# Refining a minibinder against a DUF192 protein

The target was a DUF192 domain-containing protein from Alcaligenaceae, possibly a single domain of it: MSLYIHSAQTFMARLLGLHARRLDGENGGLHLDPCRAVHTFGLPDAIDLVFLDRHCLPVRVVCSLPPWRIAICARARSVVELPAGYCQAHPDFAVRIRLALRP

The starting design was a 72-residue minibinder: GEELSGLSPEEREVLELAERAIAEAREASDDPDIVVEVLIELPDGREVEVKGNFAADDAEAVLERLRRALQQ

The two are predicted to dock like this:
Amino acid sequence: MSLYIHSAQTFMARLLGLHARRLDGENGGLHLDPCRAVHTFGLPDAIDLVFLDRHCLPVRVVCSLPPWRIAICARARSVVELPAGYCQAHPDFAVRIRLALRP
Amino acid sequence: GEELSGLSPEEREVLELAERAIAEAREASDDPDIVVEVLIELPDGREVEVKGNFAADDAEAVLERLRRALQQ
Repeated sequence: MSLYIHSAQTFMARLLGLHARRLDGENGGLHLDPCRAVHTFGLPDAIDLVFLDRHCLPVRVVCSLPPWRIAICARARSVVELPAGYCQAHPDFAVRIRLALRP
Repeated sequence: GEELSGLSPEEREVLELAERAIAEAREASDDPDIVVEVLIELPDGREVEVKGNFAADDAEAVLERLRRALQQ
């Protein structure tokens, strides 16, 4: 099953409501660009974060970030939010993200 | 021009990101009892973890603790 990633391009959309909804399904992700800071306020469960550089290569992975956290990665250009445990279940997550983000 | 600041450009950028993230998170939630943990990775690989409470002026407290950690 391929990874589906929805992209959000505006900072306000990423911070005002996108995290209030649970990621649906085990192959759904959310890409926030530009974004170097993510919060998990109001989420019912943990999520995985993959911070990416300007070439969409992972620079930091935060596995199973609990609710009520803020994570900041100064080196990042963007971030992908994934269901908790996705990166452990799919060690090839970097390739899956790159394929999902291709136009 | 000369600068008399005690913070590097990278440190100021991190503080600005933290301030924005906290402000927007507070706007997304009015719950005064929530303790928020901030996890920050700096460009040089240092990691900083700070806790804040939304019930007070916790954004300034978090930023002050972060600033002190950056300047050690």

The site centred on a target strand running from W68 to C73. The binder's first strand paired with it through backbone hydrogen bonds, while its first helix lay against target H39, F41, I70 and I72. Binder glutamates formed salt bridges with target R36, R60, R69 and R75.

All structures and changes in binding were computed, and none was checked by experiment. Each mutant was compared with its parent, the best design up to that point. Edits always refer to binder residues.

## 1. E24->H

E24->H was predicted to be neutral. On the binder's first helix, glutamate had rested against target F11, whereas histidine met target L16. Binder E41 also lost its packing against target R60. Exchanging one hydrophobic neighbour for another brought no evident gain, and the edit was dropped.

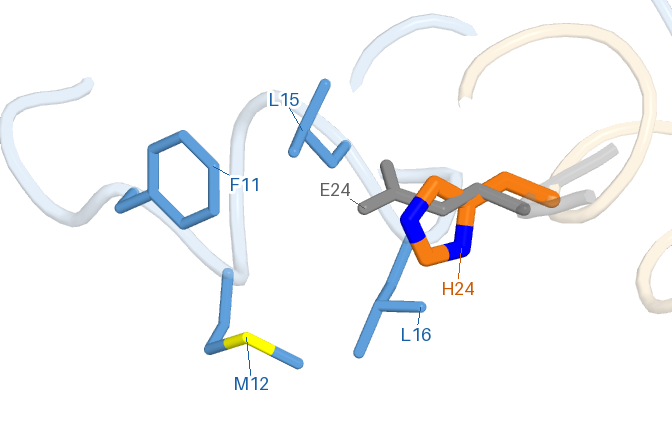
E24->H beside target F11 and L16, with the old side chain in gray, the new one in orange and target residues in blue. In every panel, a dashed line is a polar contact in that particular model; the discussion ignores those that don't recur across predictions.

## 2. E24->N and L39->A

Together, E24->N and L39->A were predicted to be neutral and were not kept. Asparagine gave up target F11 and only grazed target H39, while binder I22 reached target I70. In the first strand, alanine retained leucine's hydrogen bonds to target I70 and I72, which involved only backbone atoms.

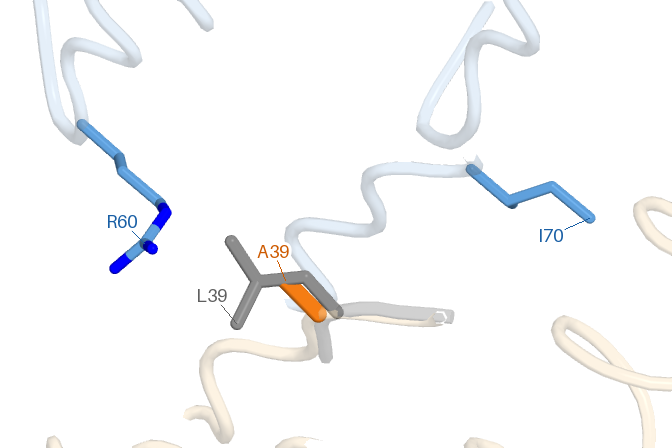
L39->A with target R60 and I70.

## 3. V36->L

The prediction for V36->L was neutral, so valine stayed. Both side chains at this strand position sat against target F41 and I70. The hydrophobic patch apparently had room for an extra carbon but offered no reward for it.

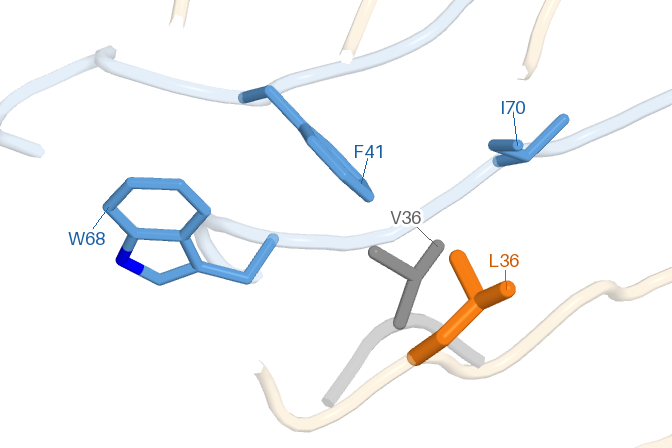
V36->L among target F41, W68 and I70.

## 4. E41->M and F54->Y

Combining E41->M with F54->Y was predicted to be neutral. Methionine preserved the strand pairing and added contacts with target V62 and C73, but could not form glutamate's salt bridges to target R60 and R75. In a binder loop, tyrosine lost phenylalanine's contact with target F41. Gains and losses may have cancelled, and the parent remained.

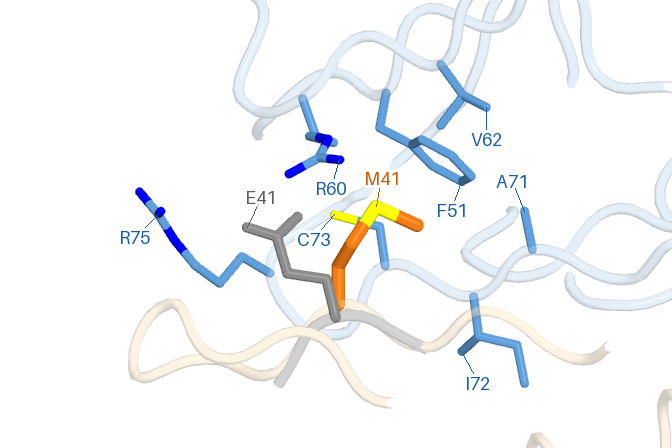
E41->M near target R60, V62, C73 and R75.

## 5. L39->I

L39->I was predicted to be neutral and was set aside. The backbone bonds to target I70 and I72 persisted, and binder I22 again met target I70. Leucine, alanine and isoleucine had now fared alike, suggesting that nonpolar bulk mattered little here.

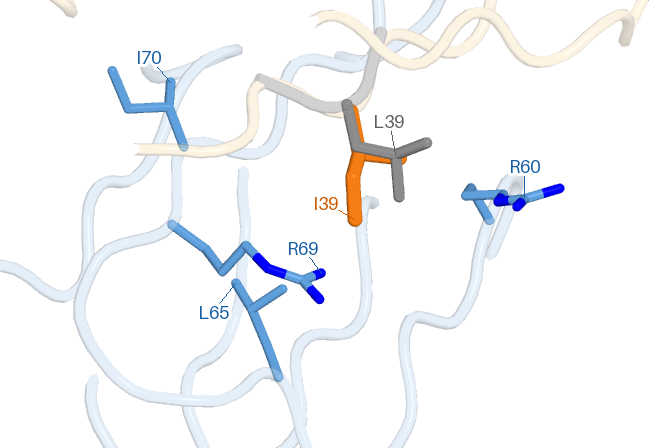
L39->I alongside target R60, L65, R69 and I70.

## 6. I34->Q

I34->Q was predicted to be beneficial, and this mutant became the parent. The loop residue lay against target W68 both before and after, so the contacts did not explain the gain. One possibility is that glutamine could lean on the indole ring while presenting a polar tip to water.

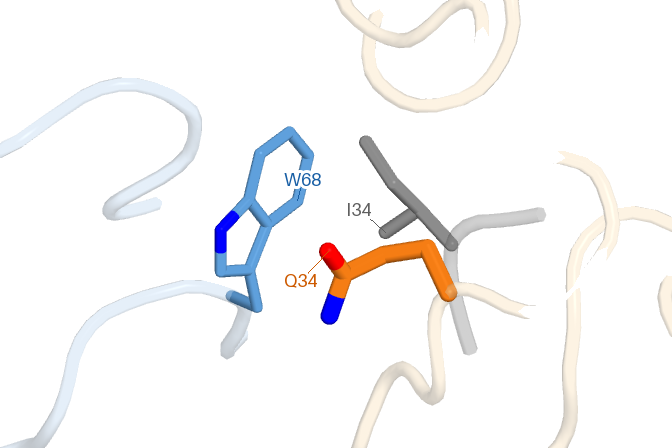
I34->Q next to target W68.

## 7. L39->S and P43->S

The pair L39->S and P43->S was predicted to be strongly beneficial, and both edits were carried forward. Binder S39 kept the strand pairing and added a hydrogen bond to target R60. In the following loop, binder S43 touched target R75 where proline had touched target A74, which binder E10 now reached.

A hydroxyl can accept a hydrogen bond from arginine, as none of the nonpolar side chains tried at binder position 39 could. That was a plausible source of the gain, although neither serine was tested alone.

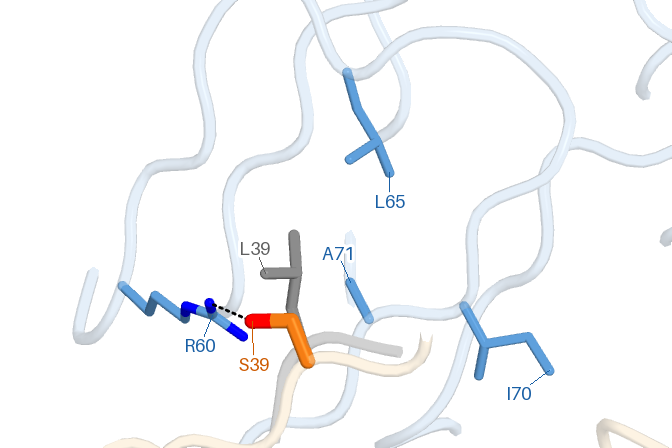
L39->S with target R60, L65, I70 and A71.

## 8. I40->V, E41->V and F54->L

The mutant carrying I40->V, E41->V and F54->L was predicted to be beneficial and replaced the parent. Binder V40 still met target I72. Binder V41 lost the salt bridge to target R75, but kept its backbone bonds and its place against target R60. Binder L54 left target F41 and only brushed target W68.

Elsewhere, binder L17 reached target A37, binder E24 hydrogen-bonded to target H39, and binder S39 added a backbone hydrogen bond to target R60, while binder V14 lost target A74. Valine's preference for strands may have steadied the paired edge, but no single edit could be credited.

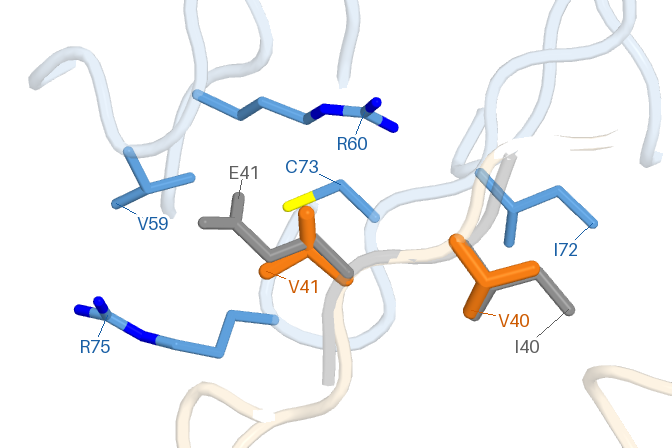
E41->V and I40->V near target R60, I72, C73 and R75.

## 9. L17->M, A28->H and S29->A

A neutral outcome was predicted for L17->M, A28->H and S29->A, and none was retained. Methionine reproduced leucine's contacts with target R36, A37 and I72. At the helix end, histidine made fuller contact with target F41 and W68 than alanine had, while binder position 29 stayed against target W68. Covering more aromatic surface did not improve this combination.

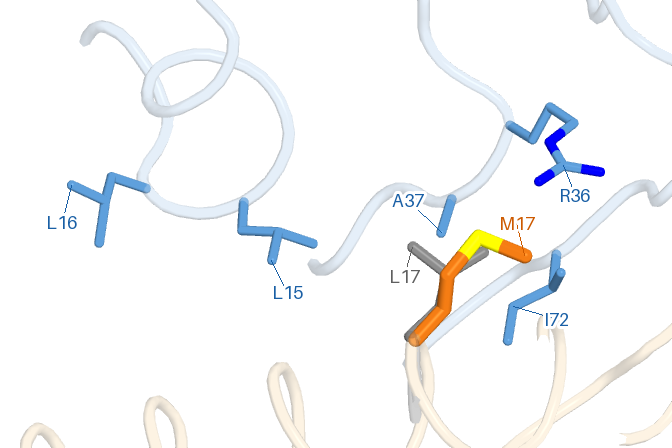
L17->M beside target R36, A37 and I72.

## 10. I22->M, E24->D and E37->A

I22->M, E24->D and E37->A were jointly predicted to be neutral, leaving the parent in place. Methionine settled more fully onto target I70, and aspartate kept the hydrogen bond to target H39 while also resting against it. Alanine maintained the strand pairing but lost the salt bridge to target R69. Either that bridge contributed little or the other edits made up for it.

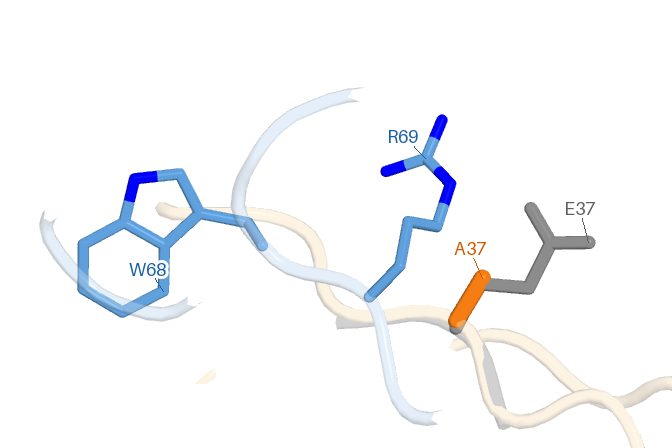
E37->A with target W68 and R69.

## 11. L17->F, E24->T and V40->F

The combination of L17->F, E24->T and V40->F was predicted to be strongly deleterious and was discarded. Binder F17 moved off target R36 and I72 toward target L15, V38, H39 and I70. Threonine lost the hydrogen bond to target H39, while binder F40 remained on target I72. Two new rings may have crowded the space between the binder's helix and strand, outweighing the added contacts.

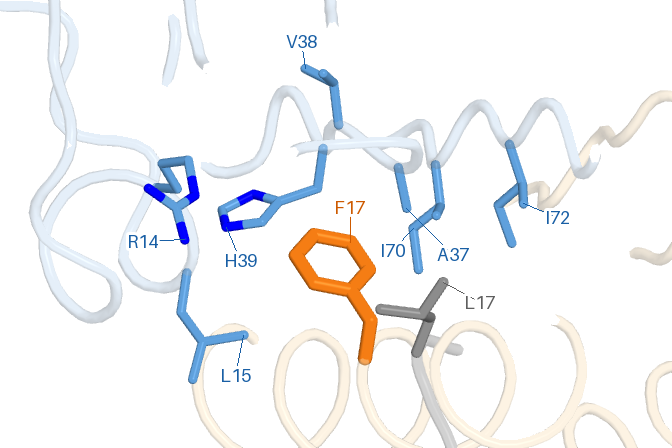
L17->F among target L15, A37, V38, H39, I70 and I72.

## 12. E13->Q, L17->K and Q34->E

With E13->Q, L17->K and Q34->E, the predicted effect was deleterious, so the parent stood. Glutamine reduced the salt bridge with target R36 to a hydrogen bond. Lysine lost target I72 and placed a positive charge near the same arginine. These helix changes probably outweighed the new hydrogen bond from binder E34 to target W68, though their effects were not separated.

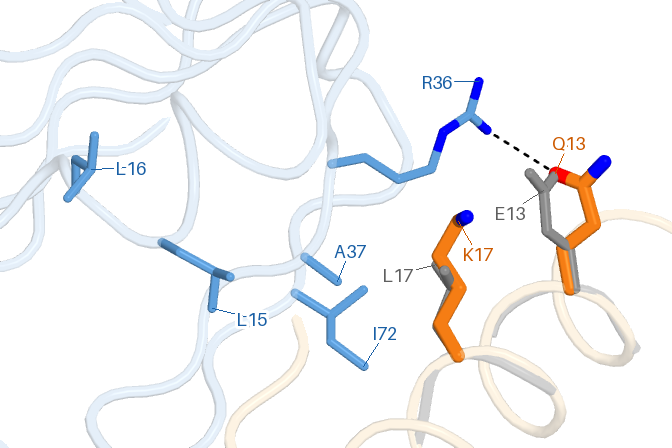
L17->K and E13->Q near target R36, A37 and I72.

## 13. E13->D, R20->L and A28->I

E13->D, R20->L and A28->I were predicted to be neutral as a set and were not adopted. Aspartate, though shorter, preserved the salt bridge to target R36. Leucine lost arginine's faint contact with target L15, and isoleucine only skimmed the surface around target F41 and W68. Charge seemed to matter more than length at binder position 13.

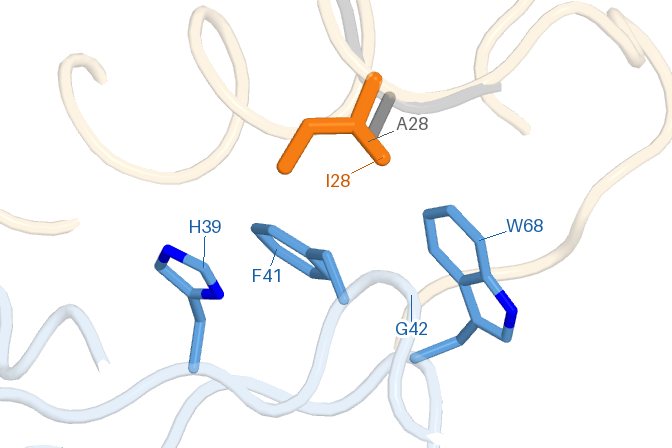
A28->I with target H39, F41, G42 and W68.

## 14. E13->F, E24->Q and V40->F

A strongly deleterious effect was predicted for E13->F, E24->Q and V40->F, and the mutant was rejected. Binder F13 lay against target R36 without a salt bridge, glutamine kept the hydrogen bond to target H39, and binder F40 still touched target I72. This mutant shared V40->F with mutant 11, which cast suspicion on bulk at that position without isolating it.

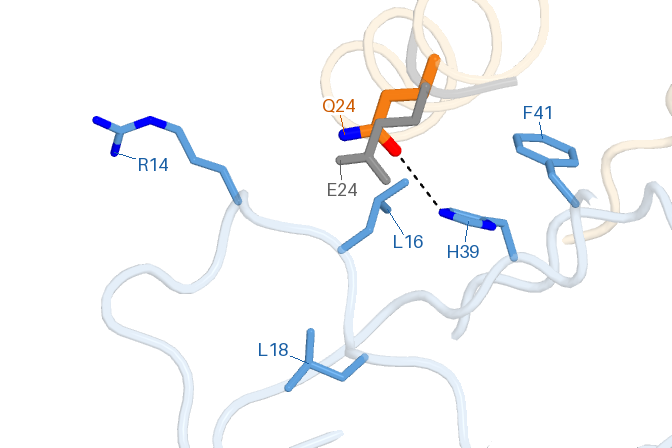
E24->Q beside target L16, H39 and F41.

## 15. S43->K, D58->G and A69->E

S43->K, D58->G and A69->E were together predicted to be beneficial, giving a new parent. Lysine spanned target A74 and R75, where serine had met only the arginine, presumably by using its long aliphatic stem. Binder positions 58, in a loop, and 69, in the second helix, had no lasting target contact before or after.

Binder I22, A25 and P32 gained contacts with target I70, H39 and W68, respectively. Meanwhile, binder V14 lost target I72, binder L17 lost target A37, and binder E24 lost its hydrogen bond to target H39. The gain could have come from lysine or from a broader resettling of the binder.

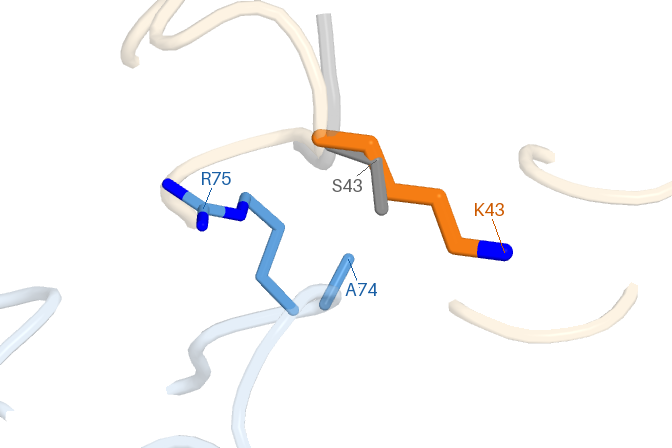
S43->K next to target A74 and R75.

## 16. L17->I, E24->L and E37->I

The edits L17->I, E24->L and E37->I were predicted to be deleterious and were not kept. Binder I17 retained target R36 and I72, and binder L24 found target F41, but binder I37 lost the salt bridge to target R69. The parent's new contacts through binder I22, A25 and P32 disappeared, although binder V14 and A21 gained others. Because mutant 10 had tolerated losing the same bridge, a shifted helix was a plausible contributor.

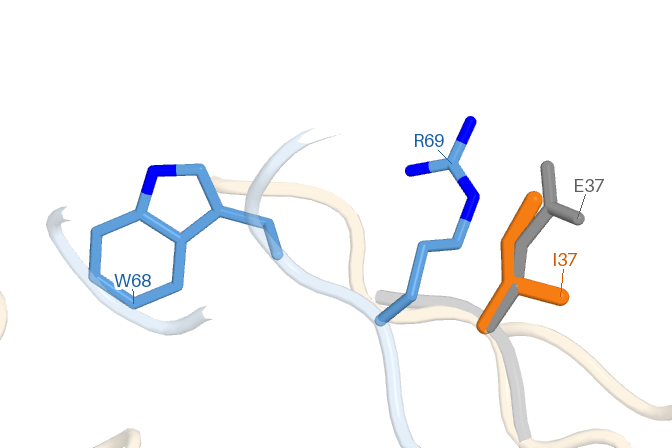
E37->I alongside target W68 and R69.

## The resulting design

Mutant 15 was the best overall, with a confidently modelled interface and a large predicted improvement over the start. It carried I34->Q, L39->S, I40->V, E41->V, P43->K, F54->L, D58->G and A69->E.

Its sequence was: GEELSGLSPEEREVLELAERAIAEAREASDDPDQVVEVSVVLKDGREVEVKGNLAADGAEAVLERLRRELQQ

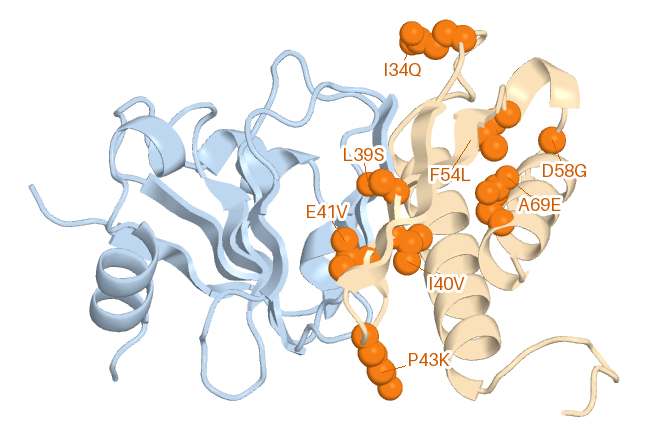
The whole final complex, with the target in pale blue, the binder in pale orange and side chains that differ from the start as orange spheres.

## What this target wants from a binder

The predictions favored a binder strand whose backbone, at positions 37, 39 and 41, paired with target W68, I70, I72 and A74. Compact side chains suited it: serine at 39 to hydrogen-bond with target R60, and valines at 36, 38, 40 and 41. Not every target arginine needed an acidic partner, since the salt bridges of binder E41 were shed along the way.

On the binder's helix, the predictions favored an acid at 13 for target R36, leucine or methionine at 17 for target I72, and nonpolar residues at 21, 22 and 25 over target I70, H39 and F41. In its loops, they favored glutamine at 34 against target W68, the only gain traced to a single edit, and lysine at 43 beside target A74 and R75. Binder position 24 accepted several polar residues.

The changes to avoid were aromatic bulk at binder positions 17 and 40, a positive charge at 17, and loss of the acid at 13. Each appeared only alongside other edits, but always in a mutant predicted to bind less well.